Mutations in a minibinder against 50S ribosomal protein L14

The target is 50S ribosomal protein L14.

Target sequence: MIPKYSFLKIVDNSGAKLAQVIGFYGHQGGYASVGDVVKVVVKEARGEKTTAGVMRKAVVVEQKYPFHRQNGSHVQYLRNAAVLLSEKGQPIGNKVRSMLGVEFNKPRWAKLKSLSKRLF

Starting binder sequence: GEAYALRVFKRRILRLMRILVNSKEPREKAVRKLLARLNRLKKAAKGYKNIRMSIRRKEDEDSDTVAVKLTHKKTPYRLIAHFDDDDDYQ

Predicted starting complex, target first:
Amino acid sequence: MIPKYSFLKIVDNSGAKLAQVIGFYGHQGGYASVGDVVKVVVKEARGEKTTAGVMRKAVVVEQKYPFHRQNGSHVQYLRNAAVLLSEKGQPIGNKVRSMLGVEFNKPRWAKLKSLSKRLF
Amino acid sequence: GEAYALRVFKRRILRLMRILVNSKEPREKAVRKLLARLNRLKKAAKGYKNIRMSIRRKEDEDSDTVAVKLTHKKTPYRLIAHFDDDDDYQ
Repeated sequence: MIPKYSFLKIVDNSGAKLAQVIGFYGHQGGYASVGDVVKVVVKEARGEKTTAGVMRKAVVVEQKYPFHRQNGSHVQYLRNAAVLLSEKGQPIGNKVRSMLGVEFNKPRWAKLKSLSKRLF
Repeated sequence: GEAYALRVFKRRILRLMRILVNSKEPREKAVRKLLARLNRLKKAAKGYKNIRMSIRRKEDEDSDTVAVKLTHKKTPYRLIAHFDDDDDYQ
């Protein structure tokens, strides 16, 4: 569970380092979970691809709050993390420094999966 | 009982992961320290009939993932730590 205004570590090479949730898309119920797309404002950035203060779409890839998978597993990460997306919903960067969960084993996330190489 | 012990193992694993992920040591050294400490906890877990612990490492070019599966009476708990190279410049 990641409420509005939470900070997300950006774990790609888009140029952003830290972003803050400023909005949700669809029926997310006021917070986001792994696999959800959120609207963020970039808070810290380096390089030329992204500057602080810009708004972007992001998909949550890690969350600190434990969650259940349908197979009965409980999963817990050490951080809240996300990957920045273009307006078309595709990853902006070409590297992801996170091992993605099986929650991303969907056709929508084919490019993101290829950047991670393997799902948990 | 074993439910209390499970909570203690989970807490200790998470604490070790947080400490070593946030350390200023080179990535390979921090990962080796984590694996060594987790193996000591795995030995301690063998003292409990219904607690099992397994440890997995995935090594990539610029990152490592360490995943611990802690099982109590067939219910798995997965605790996941990521190490990446932007922490290795200390």

All structures and binding effects here are computed estimates that only experiments could confirm.

The first candidate carries Arg56Lys, in the binder's first strand, where arginine packs on target Phe120 and lies near the like charge of target Arg118. Under this mutation, predicted affinity holds steady. Lysine keeps the unfavorable charge pairing and loses the packing, while binder Asp86 and Tyr89 pick up target Arg46 and Lys17. The lost contact may be minor or offset by these gains, and the starting design stays.

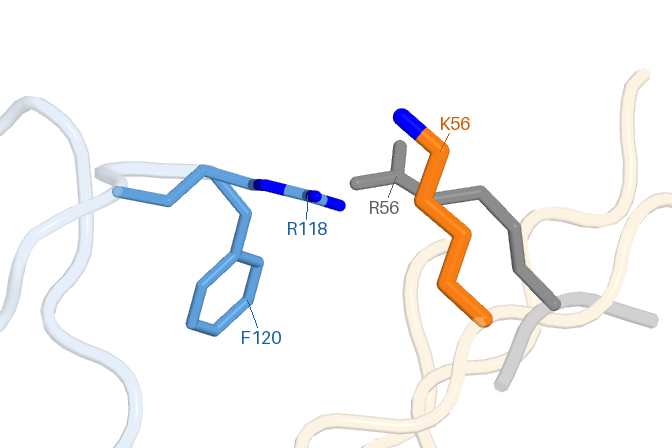
Arg56Lys beside target Arg118 and Phe120, with the old side chain gray, the new one orange and target residues blue, as in all close-ups. Each close-up shows one of several predicted models, with close polar atoms joined by dashes; the description keeps to bonds found in a majority of the models.

Ser63Tyr changes a second-strand serine that has no stable contact with the target. Predicted binding is greatly improved. Tyrosine packs on the target loop at Arg97, Ser98 and Met99, probably because its broad ring covers surface that serine cannot reach. This becomes the best design so far.

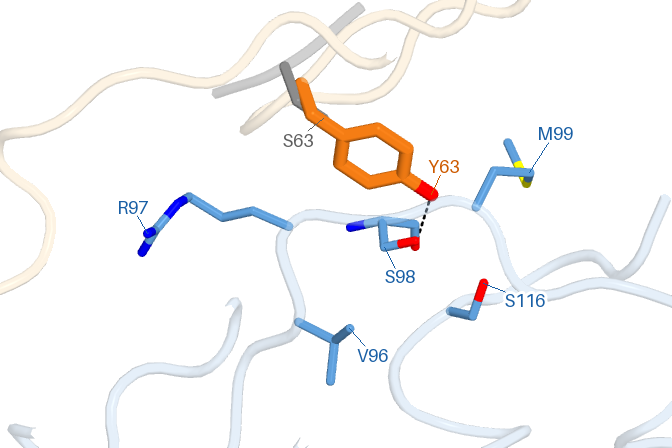
Ser63Tyr with target Val96, Arg97, Ser98, Met99 and Ser116.

Leu79Trp replaces a third-strand leucine that rests against target Gln76. Relative to the best design so far, computed affinity decreases sharply. The complex cannot be modelled with confidence, so there are no new contacts to interpret. Tryptophan may simply be too bulky here, and leucine stays.

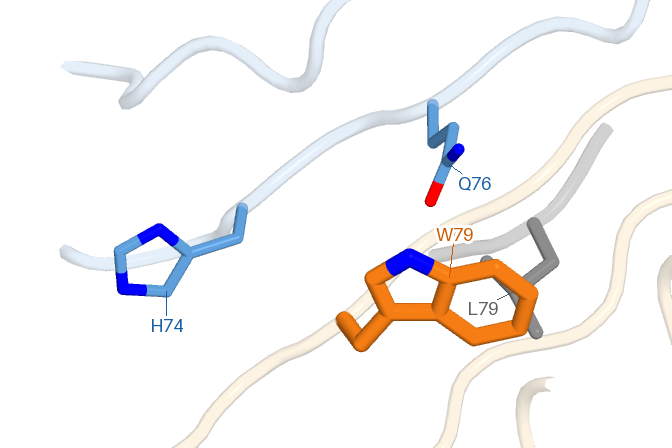
Leu79Trp laid onto the earlier design's pose, with target His74 and Gln76.

Next along that strand is Ile80Phe. The isoleucine forms a backbone hydrogen bond with target Gln76 and packs on target Tyr77 and Phe120. The binder bearing this mutation is predicted to stick less well than the best design so far. Phenylalanine keeps those contacts and adds target Val75, but binder Asp84 loses its salt bridge to target Arg97. The larger ring may shift how the strand sits, and the mutation is dropped.

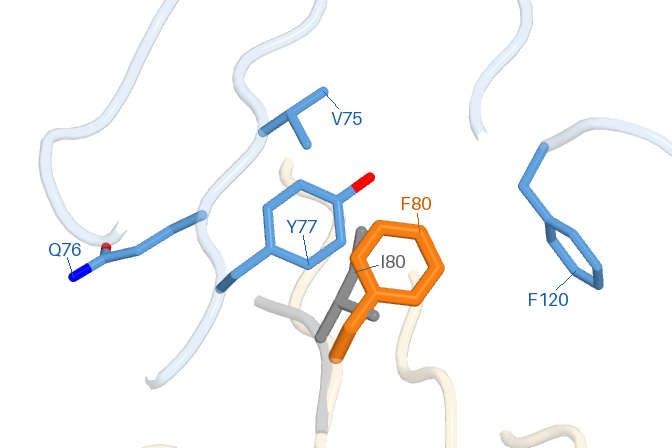
Ile80Phe with target Val75, Gln76, Tyr77 and Phe120.

Leu14Ser alters the first helix, where leucine lies against target Gln76. In the model, this mutant binds less avidly than the best design so far. Serine only grazes target Leu78, although binder Tyr77 now reaches Gln76. A small polar side chain probably cannot replace leucine's packing surface, so Leu14 is kept.

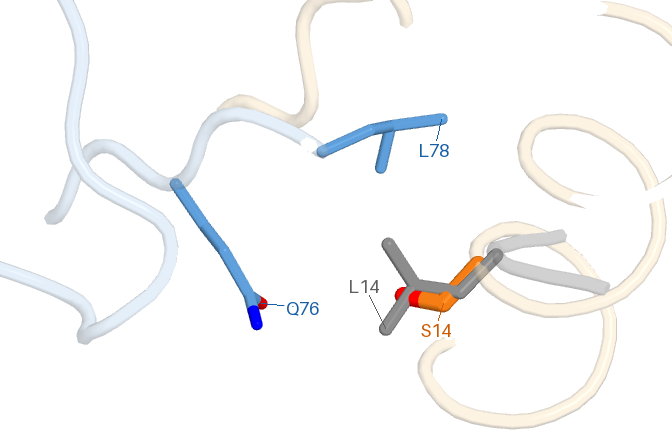
Leu14Ser with target Gln76 and Leu78.

The next candidate combines Lys58Arg and Tyr89Leu. Lys58, in the first strand, packs on target Met99 near the like charge of Arg118, while Tyr89, in the binder's tail, only brushes target Gly15 and Arg97. The computed verdict is an improved binder. Arg58 keeps Met99 and also packs on Arg118 despite their shared charge, and Leu89 settles against target Arg46. Closer packing at either site could explain the gain, and both mutations enter the best design so far.

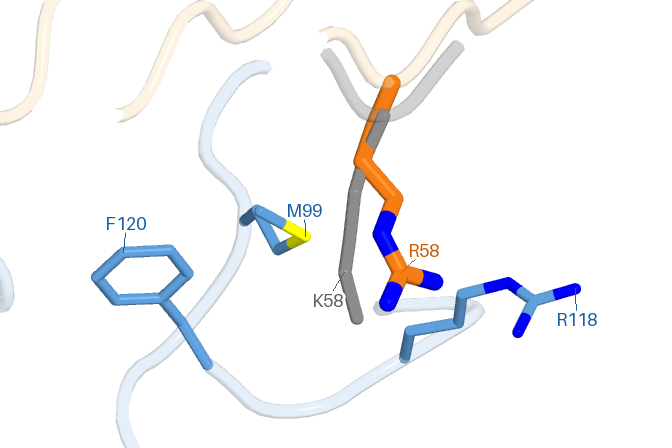
Lys58Arg with target Met99, Arg118 and Phe120.

Tyr63Ser and Arg78Glu also come together. Tyr63 covers target Arg97 to Met99. Arg78, in the third strand, makes backbone hydrogen bonds with target His74 and Gln76, packs on Val75 and sits near the like charge of Arg69. Under the pair, predicted affinity goes down steeply. Glu78 keeps the backbone bonds and packing, but Ser63 hardly reaches Arg97, and binder His82 loses a hydrogen bond to the backbone of target Met99. Given the earlier gain from Ser63Tyr, losing the ring is the likely main cause, though glutamate's own effect is unknown. Neither mutation is kept.

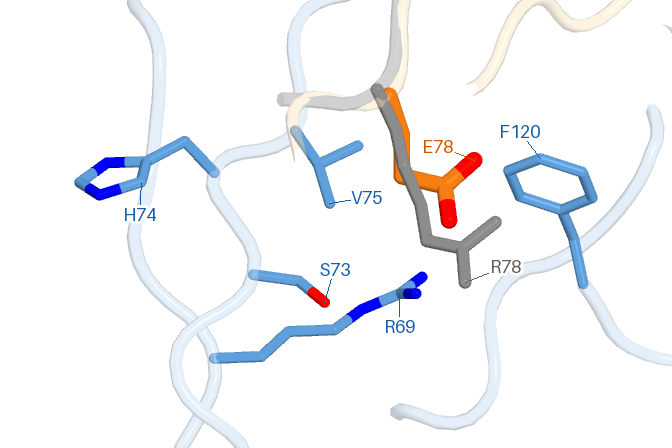
Arg78Glu with target Arg69, Ser73, His74, Val75 and Phe120.

Tyr77Asn and Arg78Ser change that same arginine along with its neighbor, a tyrosine that packs on target His74. Modelled binding is impaired. Ser78 retains the backbone bonds and the Val75 contact, while Asn77 makes only glancing contact with His74. Farther away, binder Arg58 loses target Arg118 and binder Tyr63 loses target Met99. Reduced packing on His74 is a plausible cause, but the mutations cannot be separated, and both are discarded.

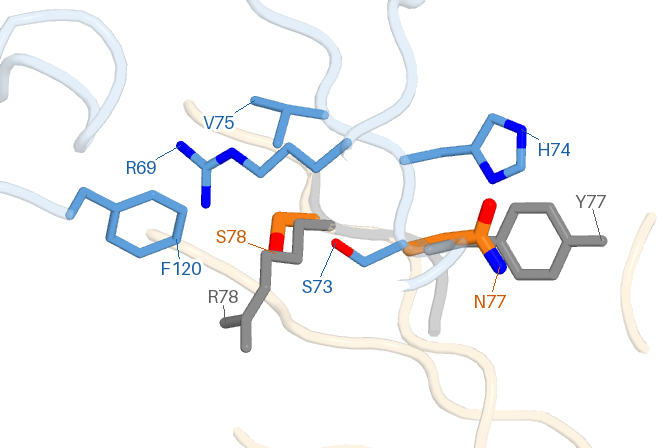
Arg78Ser and Tyr77Asn with target Arg69, Ser73, His74, Val75 and Phe120.

Arg78Trp changes the arginine alone, at its site on target His74, Val75 and Gln76, near Arg69. Against the best design so far, predicted affinity increases. Tryptophan keeps the backbone bonds and Val75, removes the like-charge pairing and reaches target Phe120. Binder Asp86 also gains a salt bridge to target Lys9 and Leu89 packs on target Arg97, while Tyr63 slips off Met99. A large neutral ring probably suits this spot by adding hydrophobic packing without repelling Arg69. This is now the best design so far.

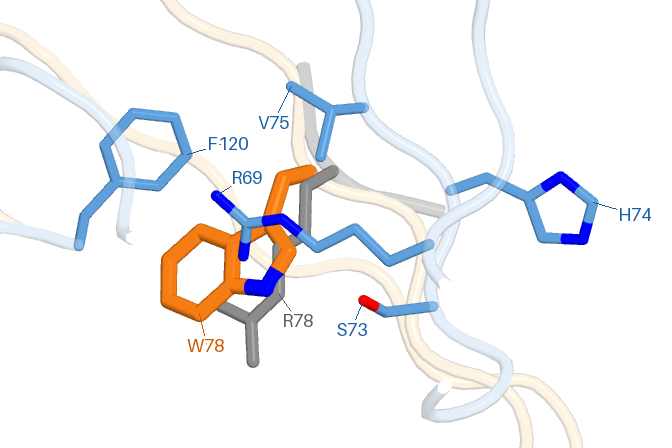
Arg78Trp with target Arg69, Ser73, His74, Val75 and Phe120.

Met17Ile returns to the first helix, where methionine rests on target Leu78. The resulting binder is expected to hold the target less well than the best design so far. Isoleucine still touches Leu78, binder Leu14 joins it, and Tyr63 regains target Met99, but binder Val21 and Ala81 both lose Leu78. The stiffer, branched side chain may disturb the cluster around that leucine, so methionine stays.

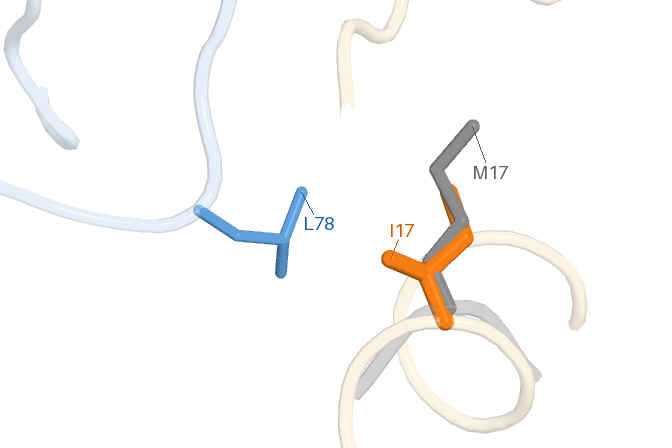
Met17Ile with target Leu78.

Pro76Thr affects the start of the third strand, where proline packs on target Ser73 and forms a backbone hydrogen bond with His74. This mutant should bind about as the best design so far does. Threonine reproduces both interactions, although binder Asp62, Tyr63 and His82 each lose some packing. The proline ring appears dispensable, but the mutation offers no advantage and is not adopted.

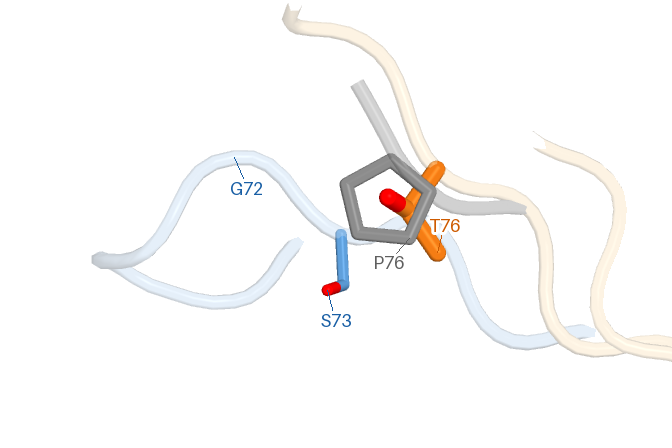
Pro76Thr with target Gly72 and Ser73.

Ile80Tyr revisits the isoleucine that bonds to the backbone of target Gln76 and packs on target Tyr77 and Phe120. The predicted verdict is a severely impaired binder. Like phenylalanine, tyrosine keeps these contacts and adds target Val75, but binder Trp78 now loses Phe120. Both aromatic replacements suggest a crowded site, and the hydroxyl may be costly to bury among nonpolar side chains. Ile80 remains.

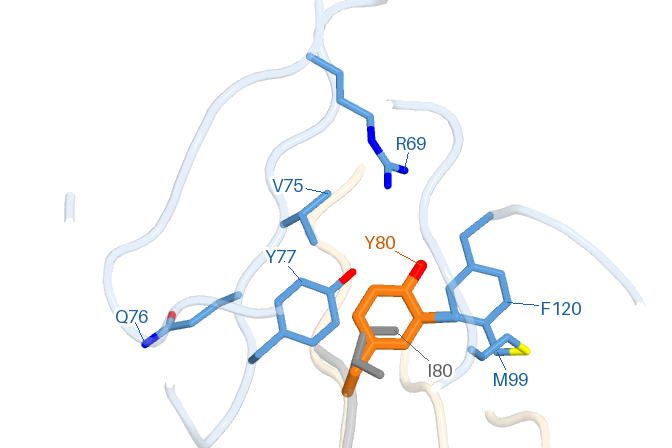
Ile80Tyr with target Arg69, Val75, Gln76, Tyr77, Met99 and Phe120.

Thr71Val changes a second-strand residue that makes no lasting contact with the target. Under this mutation, computed affinity is essentially level. Valine makes no lasting contact either, as might be expected of a similarly sized residue away from the interface. The best design so far is unchanged.

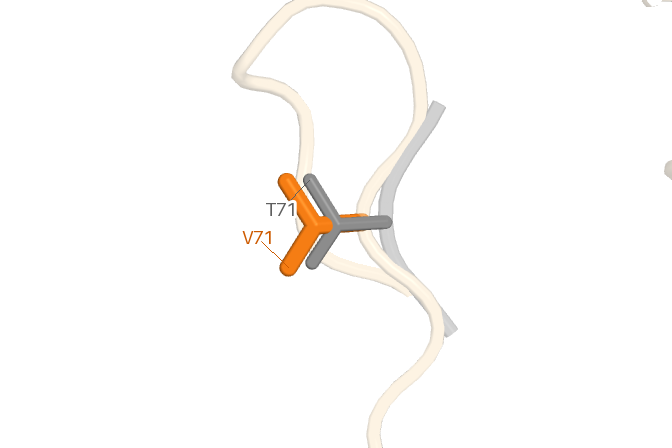
Thr71Val, with no target residue close enough to be drawn.

Tyr77Glu replaces the binder tyrosine lying against target His74. Predicted binding is weakened. Glutamate still touches His74, but neighboring Trp78 loses target Phe120. An aromatic ring may give the histidine a better surface and help position the tryptophan, which would also fit the candidate containing Asn77. Tyrosine is retained.

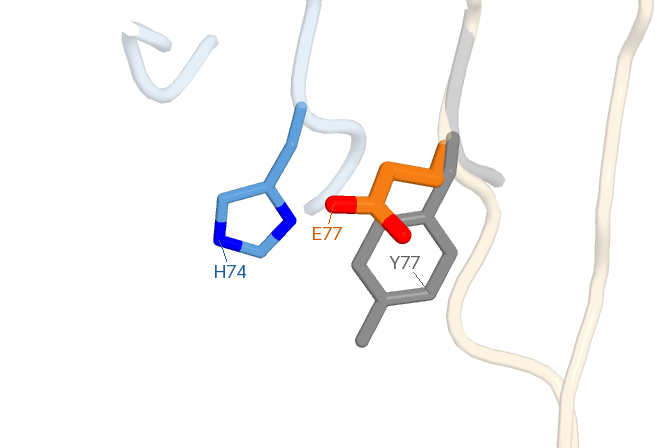
Tyr77Glu with target His74.

Arg58Glu reverses the charge of a residue that, in the best design so far, packs on target Met99 and Lys117. With that design as reference, modelled affinity is maintained. Glutamate keeps Met99 and forms a salt bridge with target Arg118, and binder His82 packs on target Glu62, but binder Asp60 loses its salt bridge to target Lys117. One ion pair seems to be traded for another, and Arg58 stays.

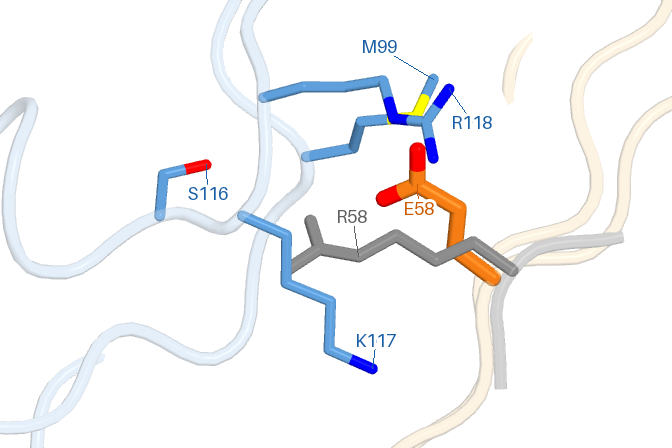
Arg58Glu with target Met99, Ser116, Lys117 and Arg118.

Arg56Tyr replaces an arginine whose only remaining interaction is its proximity to the like charge of target Arg118. This binder is predicted to stick about as well as the best design so far. Tyrosine removes that pairing but finds no consistent contact of its own. Together with the lysine result, this suggests that position 56 contributes little, and the mutation is set aside.

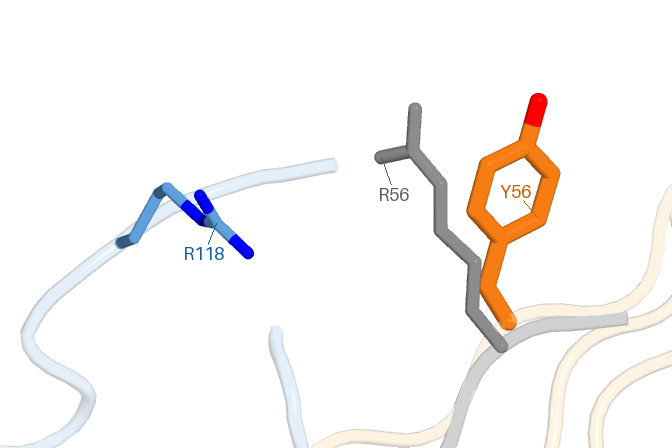
Arg56Tyr with target Arg118.

Tyr77His and Ile80Gly change the third-strand residues that pack on target His74 and on target Tyr77 and Phe120, respectively. The double mutant should bind far less avidly than the best design so far. His77 still meets His74, whereas Gly80 retains only the backbone bond to target Gln76. Binder Ala67 and His82 gain contacts, but Arg58, Tyr63 and Ala81 lose some. Glycine probably leaves a cavity and loosens the strand, although histidine may share responsibility. Neither is carried forward.

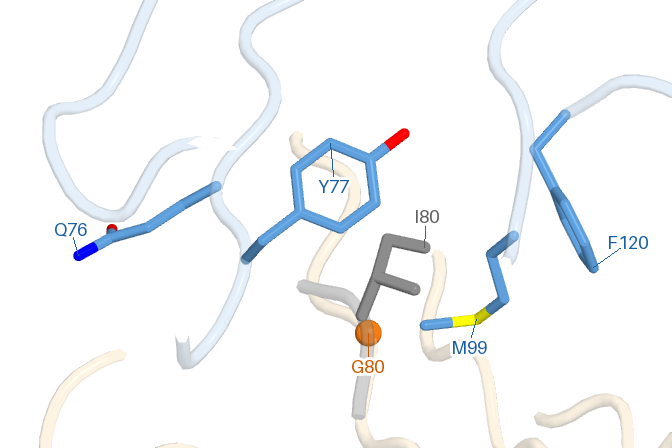
Ile80Gly with target Gln76, Tyr77, Met99 and Phe120.

The best design overall carries Lys58Arg, Ser63Tyr, Arg78Trp and Tyr89Leu. It is predicted to bind far better than the starting design, and its interface is modelled with confidence.

Final binder sequence: GEAYALRVFKRRILRLMRILVNSKEPREKAVRKLLARLNRLKKAAKGYKNIRMSIRRREDEDYDTVAVKLTHKKTPYWLIAHFDDDDDLQ

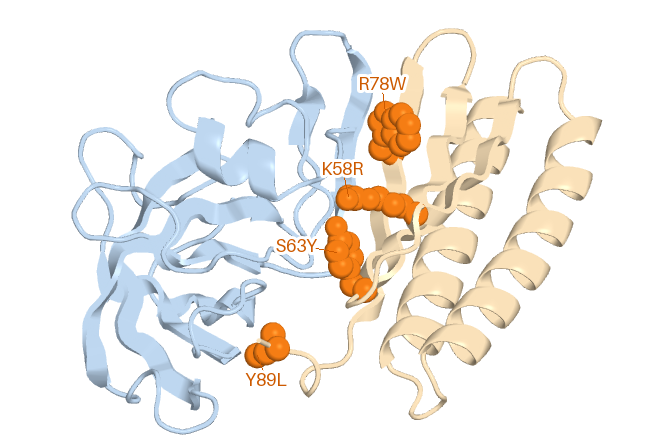
The whole final complex, with the target pale blue, the binder pale orange and side chains that differ from the start as orange spheres.

The predictions favor a binder whose third strand pairs with the backbone of target His74 and Gln76 and carries well-fitted side chains. On the binder, that means tyrosine at 77 against target His74, tryptophan at 78 reaching target Val75 and Phe120, leucine at 79, and isoleucine at 80 against target Tyr77 and Phe120. Tyrosine at 63, covering the target loop around Arg97 and Ser98, gives the largest predicted gain. The helix does best with Leu14 against target Gln76 and Met17 among the residues around target Leu78. Arg58 and Leu89 help as a pair, though glutamate serves equally at 58. Acidic residues at 60, 62, 84 and 86 meet the target's lysines and arginines in the model, but none is tested by mutation.

Binder positions 56, 71 and 76 tolerate the substitutions tried. The predictions argue against tryptophan at 79, aromatic rings and probably glycine at 80, serine at 14 or 63, isoleucine at 17 and glutamate at 77. Added bulk appears to pay where it reaches uncovered target surface, and to cost where the existing side chain already fits.